# Replacements in a minibinder against an MmcQ/YjbR family protein

The target was an MmcQ/YjbR family DNA-binding protein from Pseudomonadota.

Target sequence: MTFDEVRQIALAWRGVEDGTSYGTPALKVKGKLLARLREDGDTLVVKGVGPDERVWLIESAPDVYYVTDHYVGWPIVLVRLSAAHPDAVKNLLLREWRAIVPAKWRDDAARGAN

Starting binder sequence: MKVLVKVLEKGNYVLFLDKKKNKYYAFRREKDKKGEEVYVFLHFIPASEVDSPEEALERAIAAQ

A model of the two together, with the target as the first chain:
């Protein structure tokens, strides 16, 4: 998949906006980073993924998921969009979106996002 | 994946349990462009939030 496809998925959720982070395209909600594209144009930085969760993602699909030394101490997984399944990326970002937004927004998304 | 144990399978959906962290991991099996089996991430659910593996998998499928 491409970052444009990631944008189309996530921009449908309440409060998600286009932006930039460290000079590359990003998606934000309530001023917080949801995800950003790395300088290589293919790697998505995905937040809200703990170290134990990241280990299992990488083992499940090592061609898709990885982490570098820069990110290892943070709750982040790197996703190769060219190898990623759109549903997996959607599920990861929706999980982080739900963690950022007020409970009222999660109820609206459940009723309206179907 | 020595700590992940497959606890339920329903068609192409599979549920694993991390007994150490007490957390379910739900995936969907698919084939990639080369015809090789891959696991598509669906959901992580703490086992404390559900009453059974069946409920955990149903919630993961419904979250699609």
């Amino acid at each position: 998949m491409t970052f444009d496809e990631v944008r189309q998925i996530a921009l449908a959720w309440r409060g998600v906006e286009d932006g930039t982070s460290y000079g590359t395209p990003a998606l934000k909600v309530k001023g917080k980073l949801l995800a950003r594209l790395r300088e290589d144009g293919d790697t998505l930085v995905v937040k809200g993924v703990g170290p134990d969760e990241r280990v299992w993602l990488i083992e499940s699909a090592p061609d898709v998921y990885y982490v570098t030394d820069h990110y290892v101490g943070w709750p982040i997984v790197l996703v190769r969009l060219s190898a990623a399944h759109p549903d997996a990326v959607k599920n990861l970002l929706l999980r982080e979106w739900r963690a950022i937004v007020p409970a009222k927004w999660r109820d609206d998304a459940a009723r309206g996002a179907n | 994946m020595k700590v992940l144990v497959k606890v339920l399978e329903k068609g192409n959906y599979v549920l694993f349990l991390d007994k150490k962290k007490n957390k379910y991991y739900a995936f969907r099996r698919e084939k990639d462009k080369k015809g090789e089996e891959v696991y598509v991430f669906l959901h992580f659910i703490p086992a404390s939030e559900v009453d059974s593996p069946e409920e955990a998998l149903e919630r993961a499928i419904a979250a699609q």

All structures and binding outcomes described here were predicted by a model, and none was measured experimentally.

Round 1. Y39L replaced a tyrosine on the binder's fourth strand that only grazed target Ser60 and Ala61. Predicted binding was essentially unchanged, and the starting design remained the parent sequence. Leucine rested against target Ser60, apparently too marginal a contact to matter.

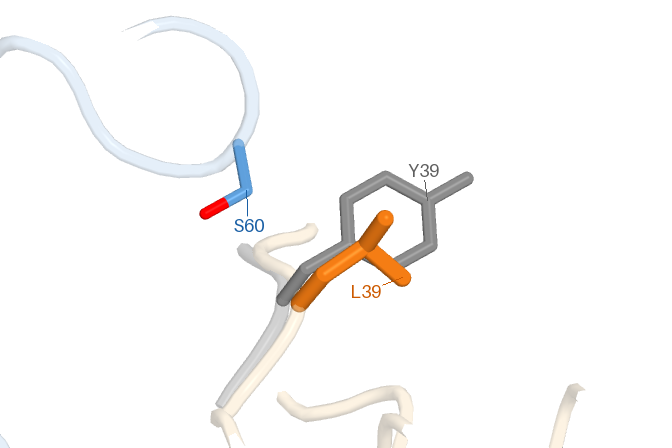
Y39L beside target Ser60, with the old side chain in gray, the new one in orange and the target in blue. Here and below, any dashes link polar atoms that lie close in one sampled model; the description keeps to bonds found in a majority of the models.

Round 2. Farther along that strand, H43D replaced a histidine with no lasting contact to the target. The variant was more likely to bind, by the model, and became the parent sequence. Aspartate formed a salt bridge with target Arg95, while binder Phe41 also met that arginine and binder Gln64 hydrogen-bonded to target Asn91. The complementary charge may have helped, though the accompanying contacts could share the credit.

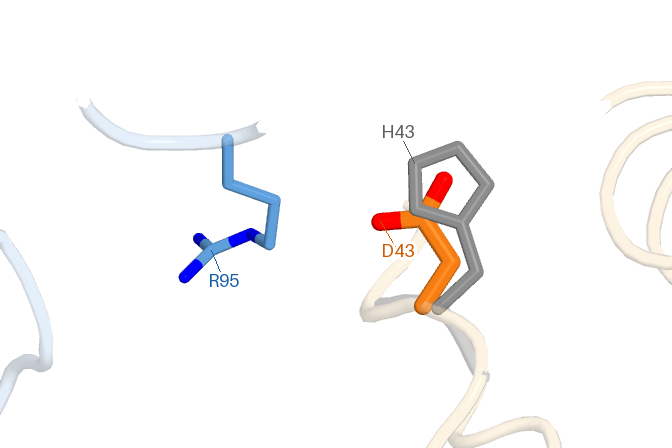
H43D with target Arg95.

Round 3. F44L removed a fourth-strand ring that lay against target Glu53, Leu57 and Arg95. The model found binding about as likely as before, and the replacement was not kept. Leucine still reached target Glu53 and Arg95 but not Leu57, and binder Phe41 and Asp43 lost touch with Arg95. A smaller hydrophobic side chain seemed adequate here.

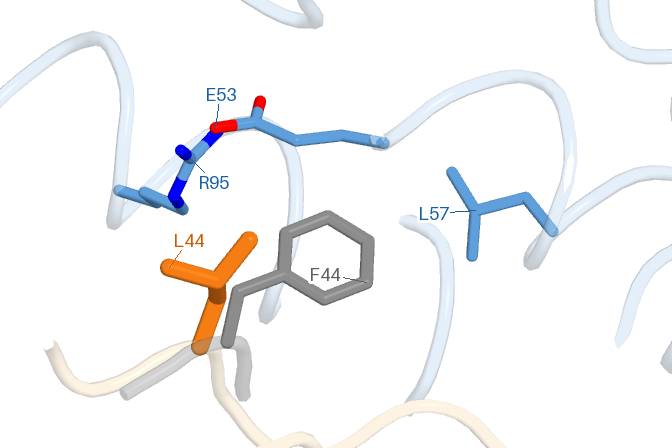
F44L with target Glu53, Leu57 and Arg95.

Round 4. V40Q changed a fourth-strand valine nestled against target His85, Asp87 and Ala88. Predicted binding was far weaker, so valine stayed. The binder could no longer be placed reliably, leaving no new contacts to inspect. A longer, polar side chain probably fitted poorly where a compact nonpolar one had met the target helix.

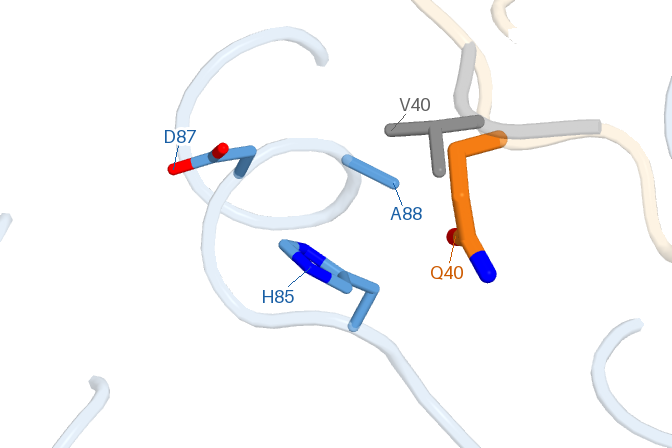
V40Q with target His85, Asp87 and Ala88.

Round 5. R28K was combined with F44L. Binder Arg28, on the third strand, had formed a salt bridge with target Asp87, and binder Phe44 had touched target Glu53, Leu57 and Arg95. By the model, this variant was much less likely to bind, and it was dropped. No dependable binding arrangement emerged. Since F44L alone had been tolerated, suspicion fell on R28K, by itself or in combination. Lysine kept the charge but perhaps could not match arginine's reach and hydrogen-bonding geometry.

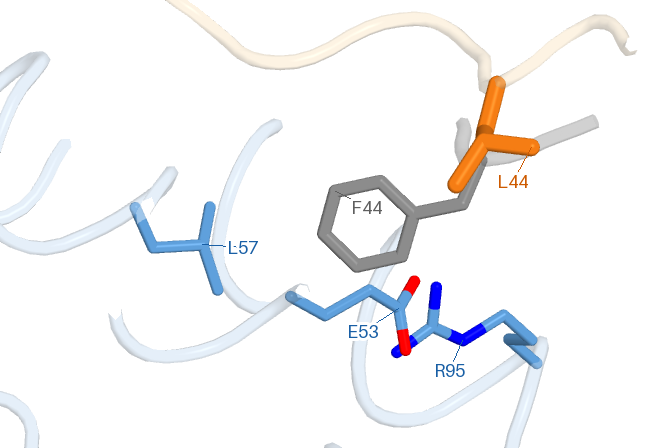
F44L with target Glu53, Leu57 and Arg95.

Round 6. In the binder's N-terminal loop, L4T replaced a leucine that leaned on target Trp56. Predicted binding held level, and the parent sequence was retained. Threonine still touched the tryptophan, suggesting that leucine offered nothing special there. Binder Phe41 and Asp43 again parted from target Arg95 without evident cost.

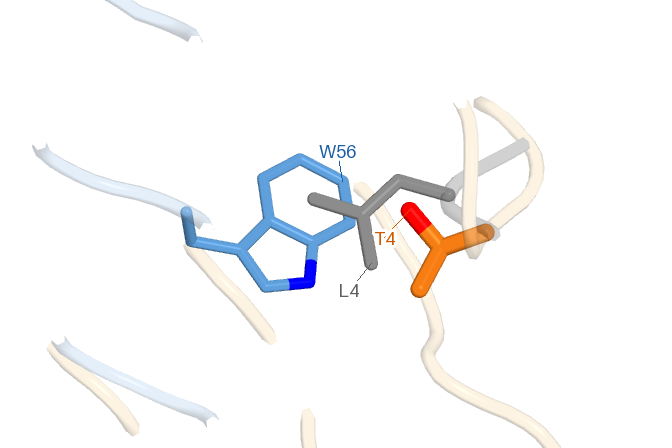
L4T with target Trp56.

Round 7. F41Y added a hydroxyl to a fourth-strand ring that sat among target Leu57, Asn91, Leu92 and Arg95, with a backbone hydrogen bond to Asn91. Predicted binding grew stronger, and the replacement was carried forward. Tyrosine kept the backbone bond, contacted target Trp56, Asn91 and Leu92, and hydrogen-bonded to Arg95. Among other shifts, binder Lys2 and Tyr25 gained hydrogen bonds to target Glu59 and Glu53, respectively, while binder Lys23 and Asp43 lost salt bridges. A ring with a polar tip plausibly suited this hydrophobic patch bordered by charges.

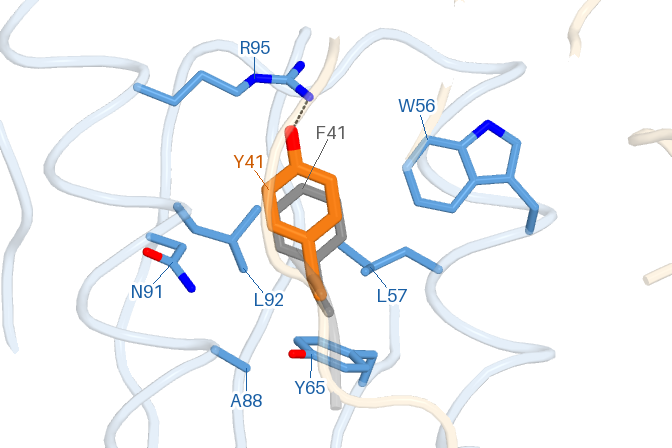
F41Y among target residues including Trp56, Leu57, Asn91, Leu92 and Arg95.

Round 8. L4G removed the binder loop side chain that rested on target Trp56. The model made this variant far more likely to bind, and it became the parent sequence. Glycine itself hardly reached the tryptophan, but binder Met1 and Lys2 settled against target Glu59, and binder Val3 made a backbone hydrogen bond to it. Glycine's small size or backbone freedom probably let the terminus approach the target helix in a way that neither leucine nor threonine allowed.

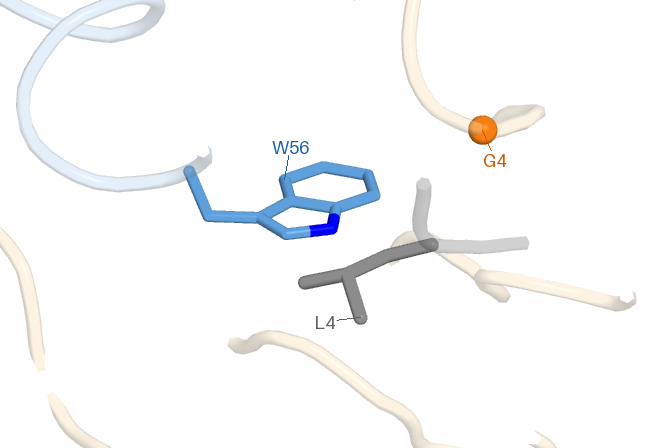
L4G with target Trp56.

Round 9. D43G and A63E came together. Binder Asp43 had by now regained its bridge to target Arg95 but also lay near the negative charge of target Glu53, while Ala63, in the binder's helix, made a backbone hydrogen bond to target Arg98. There was no appreciable change in predicted binding, and neither replacement was kept. Glycine made no persistent contact, and glutamate preserved the backbone bond. Losing an attraction and a repulsion together may have balanced out, although the two replacements could also have offset each other.

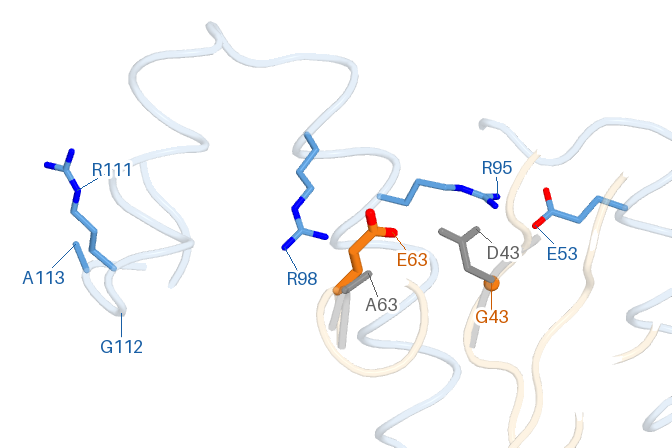
D43G and A63E with target residues including Glu53, Arg95 and Arg98.

Round 10. K21T replaced a binder loop lysine salt-bridged to target Asp52, and E36K reversed the charge of a fourth-strand residue with no regular target partner. Together they strengthened predicted binding, and both entered the parent sequence. Threonine touched target Asp52 without the bridge, and the new lysine found no steady partner. These contacts did not explain the gain, and neither replacement was tried alone.

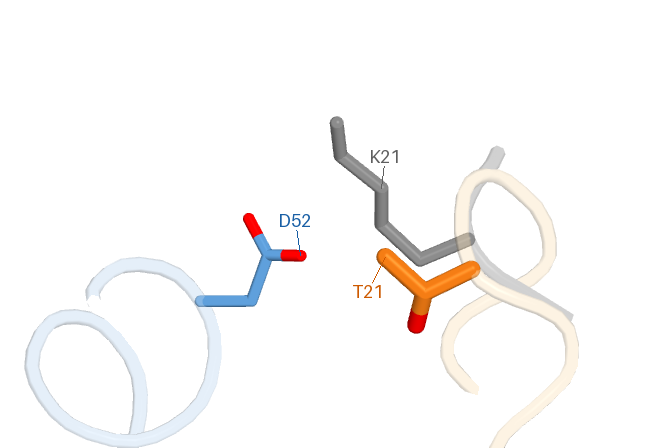
K21T with target Asp52.

Round 11. On the third strand, Y25L replaced a tyrosine lying across target Glu53 and Trp56. Binding became less likely, by the model, so tyrosine was retained. Leucine reached only the tryptophan. Binder Thr21 and Lys23 now touched that ring, while binder Met1 and Phe16 left it, and Met1 also lost target Glu59. The broad aromatic side chain probably helped organize this part of the interface.

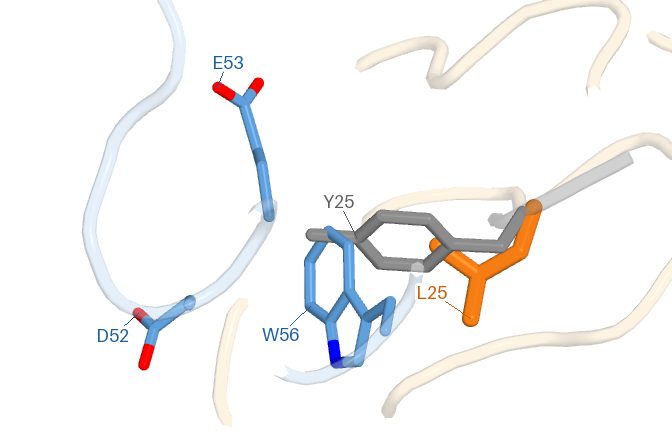
Y25L with target Asp52, Glu53 and Trp56.

Round 12. Y41V was paired with Q64N. In this parent sequence, binder Tyr41 lay against target Glu53, Leu57 and Leu92, with a hydrogen bond to Glu53 and a backbone bond to Asn91. The binder's terminal Gln64 had a backbone hydrogen bond with target Asn114. Predicted binding weakened, and both replacements were discarded. Valine kept the backbone bond and touched target Leu57, Ala88 and Leu92 but not Glu53, while the new asparagine bonded to target Asn91. Loss of the tyrosine was a plausible cause, though it could not be separated from Q64N.

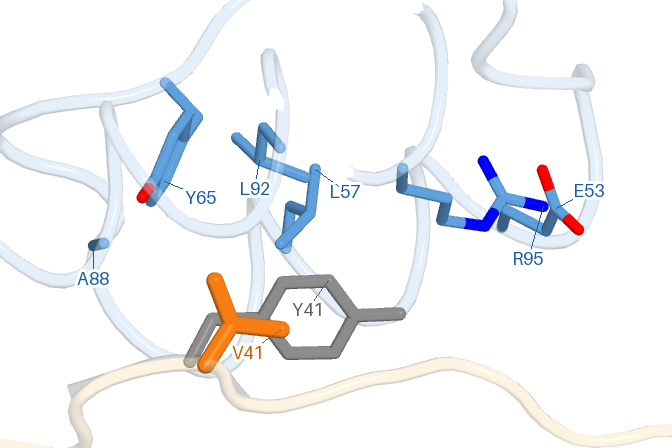
Y41V among target residues including Glu53, Leu57, Ala88 and Leu92.

Round 13. Y41F took just the hydroxyl from the binder tyrosine that hydrogen-bonded to target Glu53. The result was weaker predicted binding, and the parent sequence stood. Phenylalanine contacted target Leu57, Asn91, Leu92 and Arg95 and kept the backbone bond, but lost Glu53. With round 7, this argued that the hydroxyl was useful, even though its apparent partner differed between the two backgrounds.

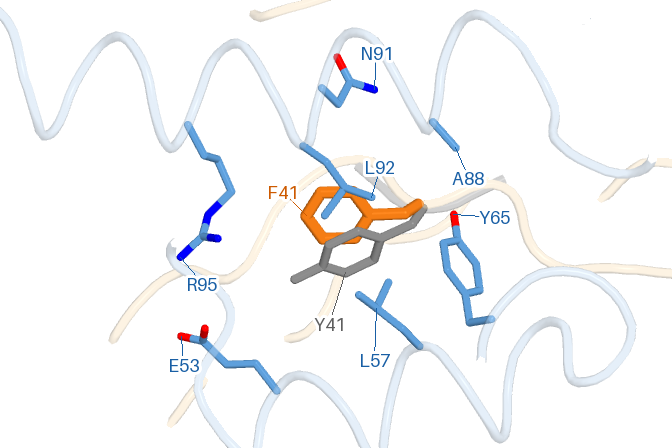
Y41F among target residues including Glu53, Leu57, Asn91, Leu92 and Arg95.

Round 14. D43W replaced the binder aspartate that paired with target Arg95 near Glu53. The variant was less likely to bind, by the model, and was set aside. Tryptophan lay against the arginine with no salt bridge. Since glycine had been tolerated here alongside A63E, the indole's bulk seemed a likelier problem than the missing charge alone.

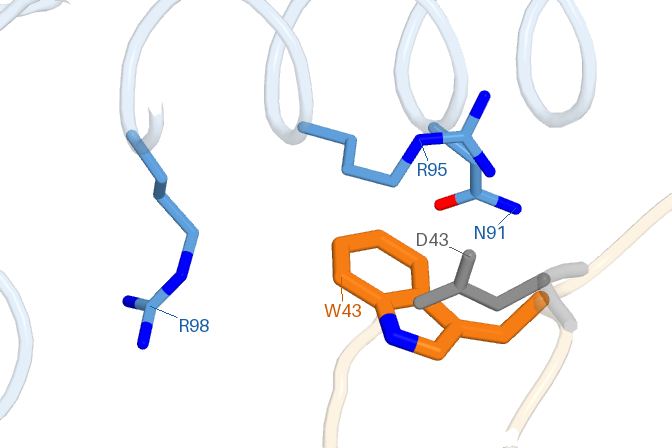
D43W with target Asn91, Arg95 and Arg98.

Round 15. A62Q lengthened a residue in the binder's helix that just brushed target Asn114. Predicted binding stayed much the same, and alanine was kept. Glutamine formed no lasting contact, as might be expected at the fringe of the interface.

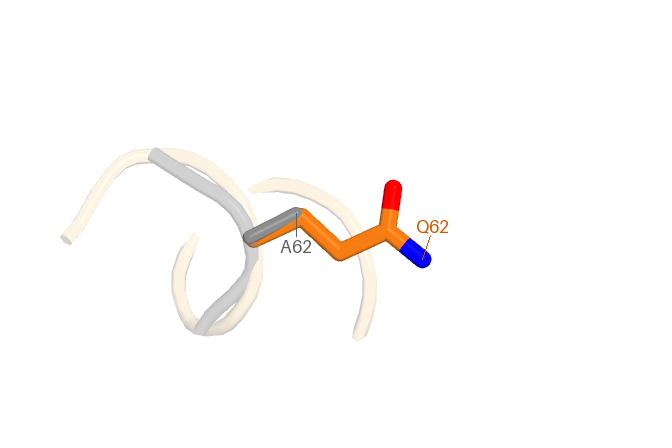
A62Q, with no target residue near enough to be drawn.

Round 16. F44E put a carboxylate in place of the binder ring resting on target Glu53 and Arg95. Predicted binding fell sharply, and the replacement was rejected. Glutamate found no stable partner, the binder shifted on the target, and binder Met1 lost target Glu59. Given that leucine had been tolerated, the likely cause was lost hydrophobic surface, perhaps compounded by repulsion from target Glu53.

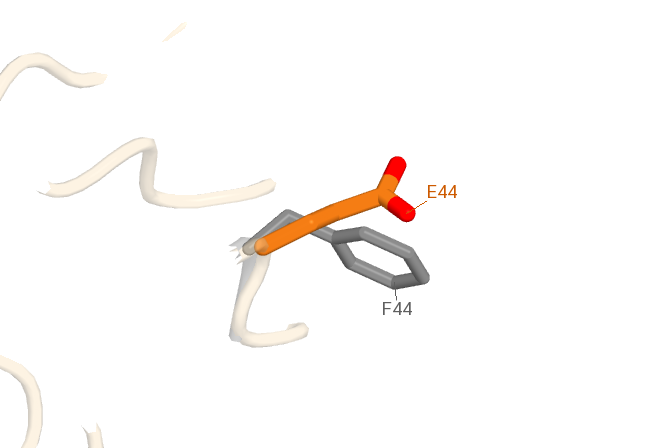
F44E, with the old binder overlaid on the new pose and no target residue near enough to be drawn.

Round 17. F16Y added a hydroxyl to a second-strand ring that touched target Trp56. The model judged binding about equally likely, and the parent sequence was unchanged. Tyrosine kept the tryptophan contact, although binder Met1 slipped away from target Glu59. Either aromatic ring appeared to serve.

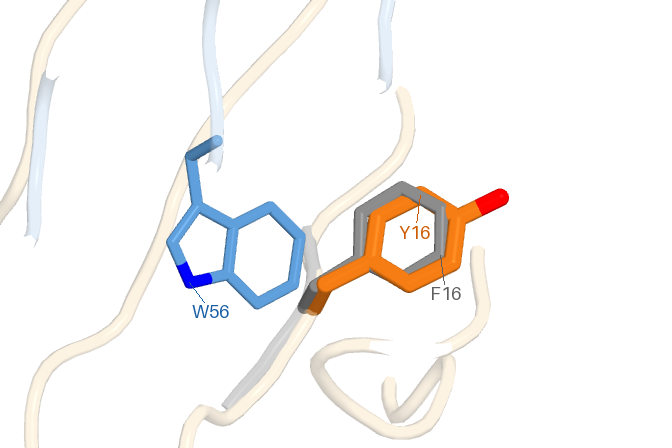
F16Y with target Trp56.

The best design overall came from round 10 and carried L4G, K21T, E36K, F41Y and H43D. Its interface was modelled with confidence, and its predicted binding was far stronger than that of the start.

Final binder sequence: MKVGVKVLEKGNYVLFLDKKTNKYYAFRREKDKKGKEVYVYLDFIPASEVDSPEEALERAIAAQ

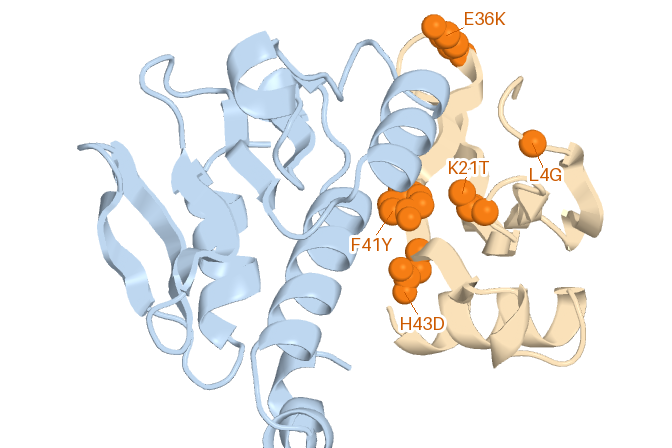
The final complex, with the target in pale blue, the binder in pale orange and side chains that differ from the start as orange spheres.

Against this target, the predictions favored a fourth strand presenting mostly nonpolar side chains to the helices. Binder position 40 suited compact valine against target His85 and Ala88. Position 41 did best with tyrosine, covering target Leu57 and Leu92 while bonding to Glu53 and, through the backbone, Asn91. Position 44 called for a hydrophobic residue, phenylalanine or leucine, against target Glu53 and Arg95.

Around target Trp56, the model favored tyrosine at binder position 25 and accepted phenylalanine or tyrosine at 16. Glycine at binder position 4 gave the largest predicted gain, apparently by letting the N-terminus engage target Glu59. Among the charge pairs, binder Arg28 with target Asp87 looked worth preserving, whereas binder Asp43 with target Arg95 seemed helpful but dispensable. The predictions argued most strongly against glutamine at binder position 40, glutamate at 44 and probably lysine at 28, and also against leucine at 25, tryptophan at 43 and losing the hydroxyl at 41.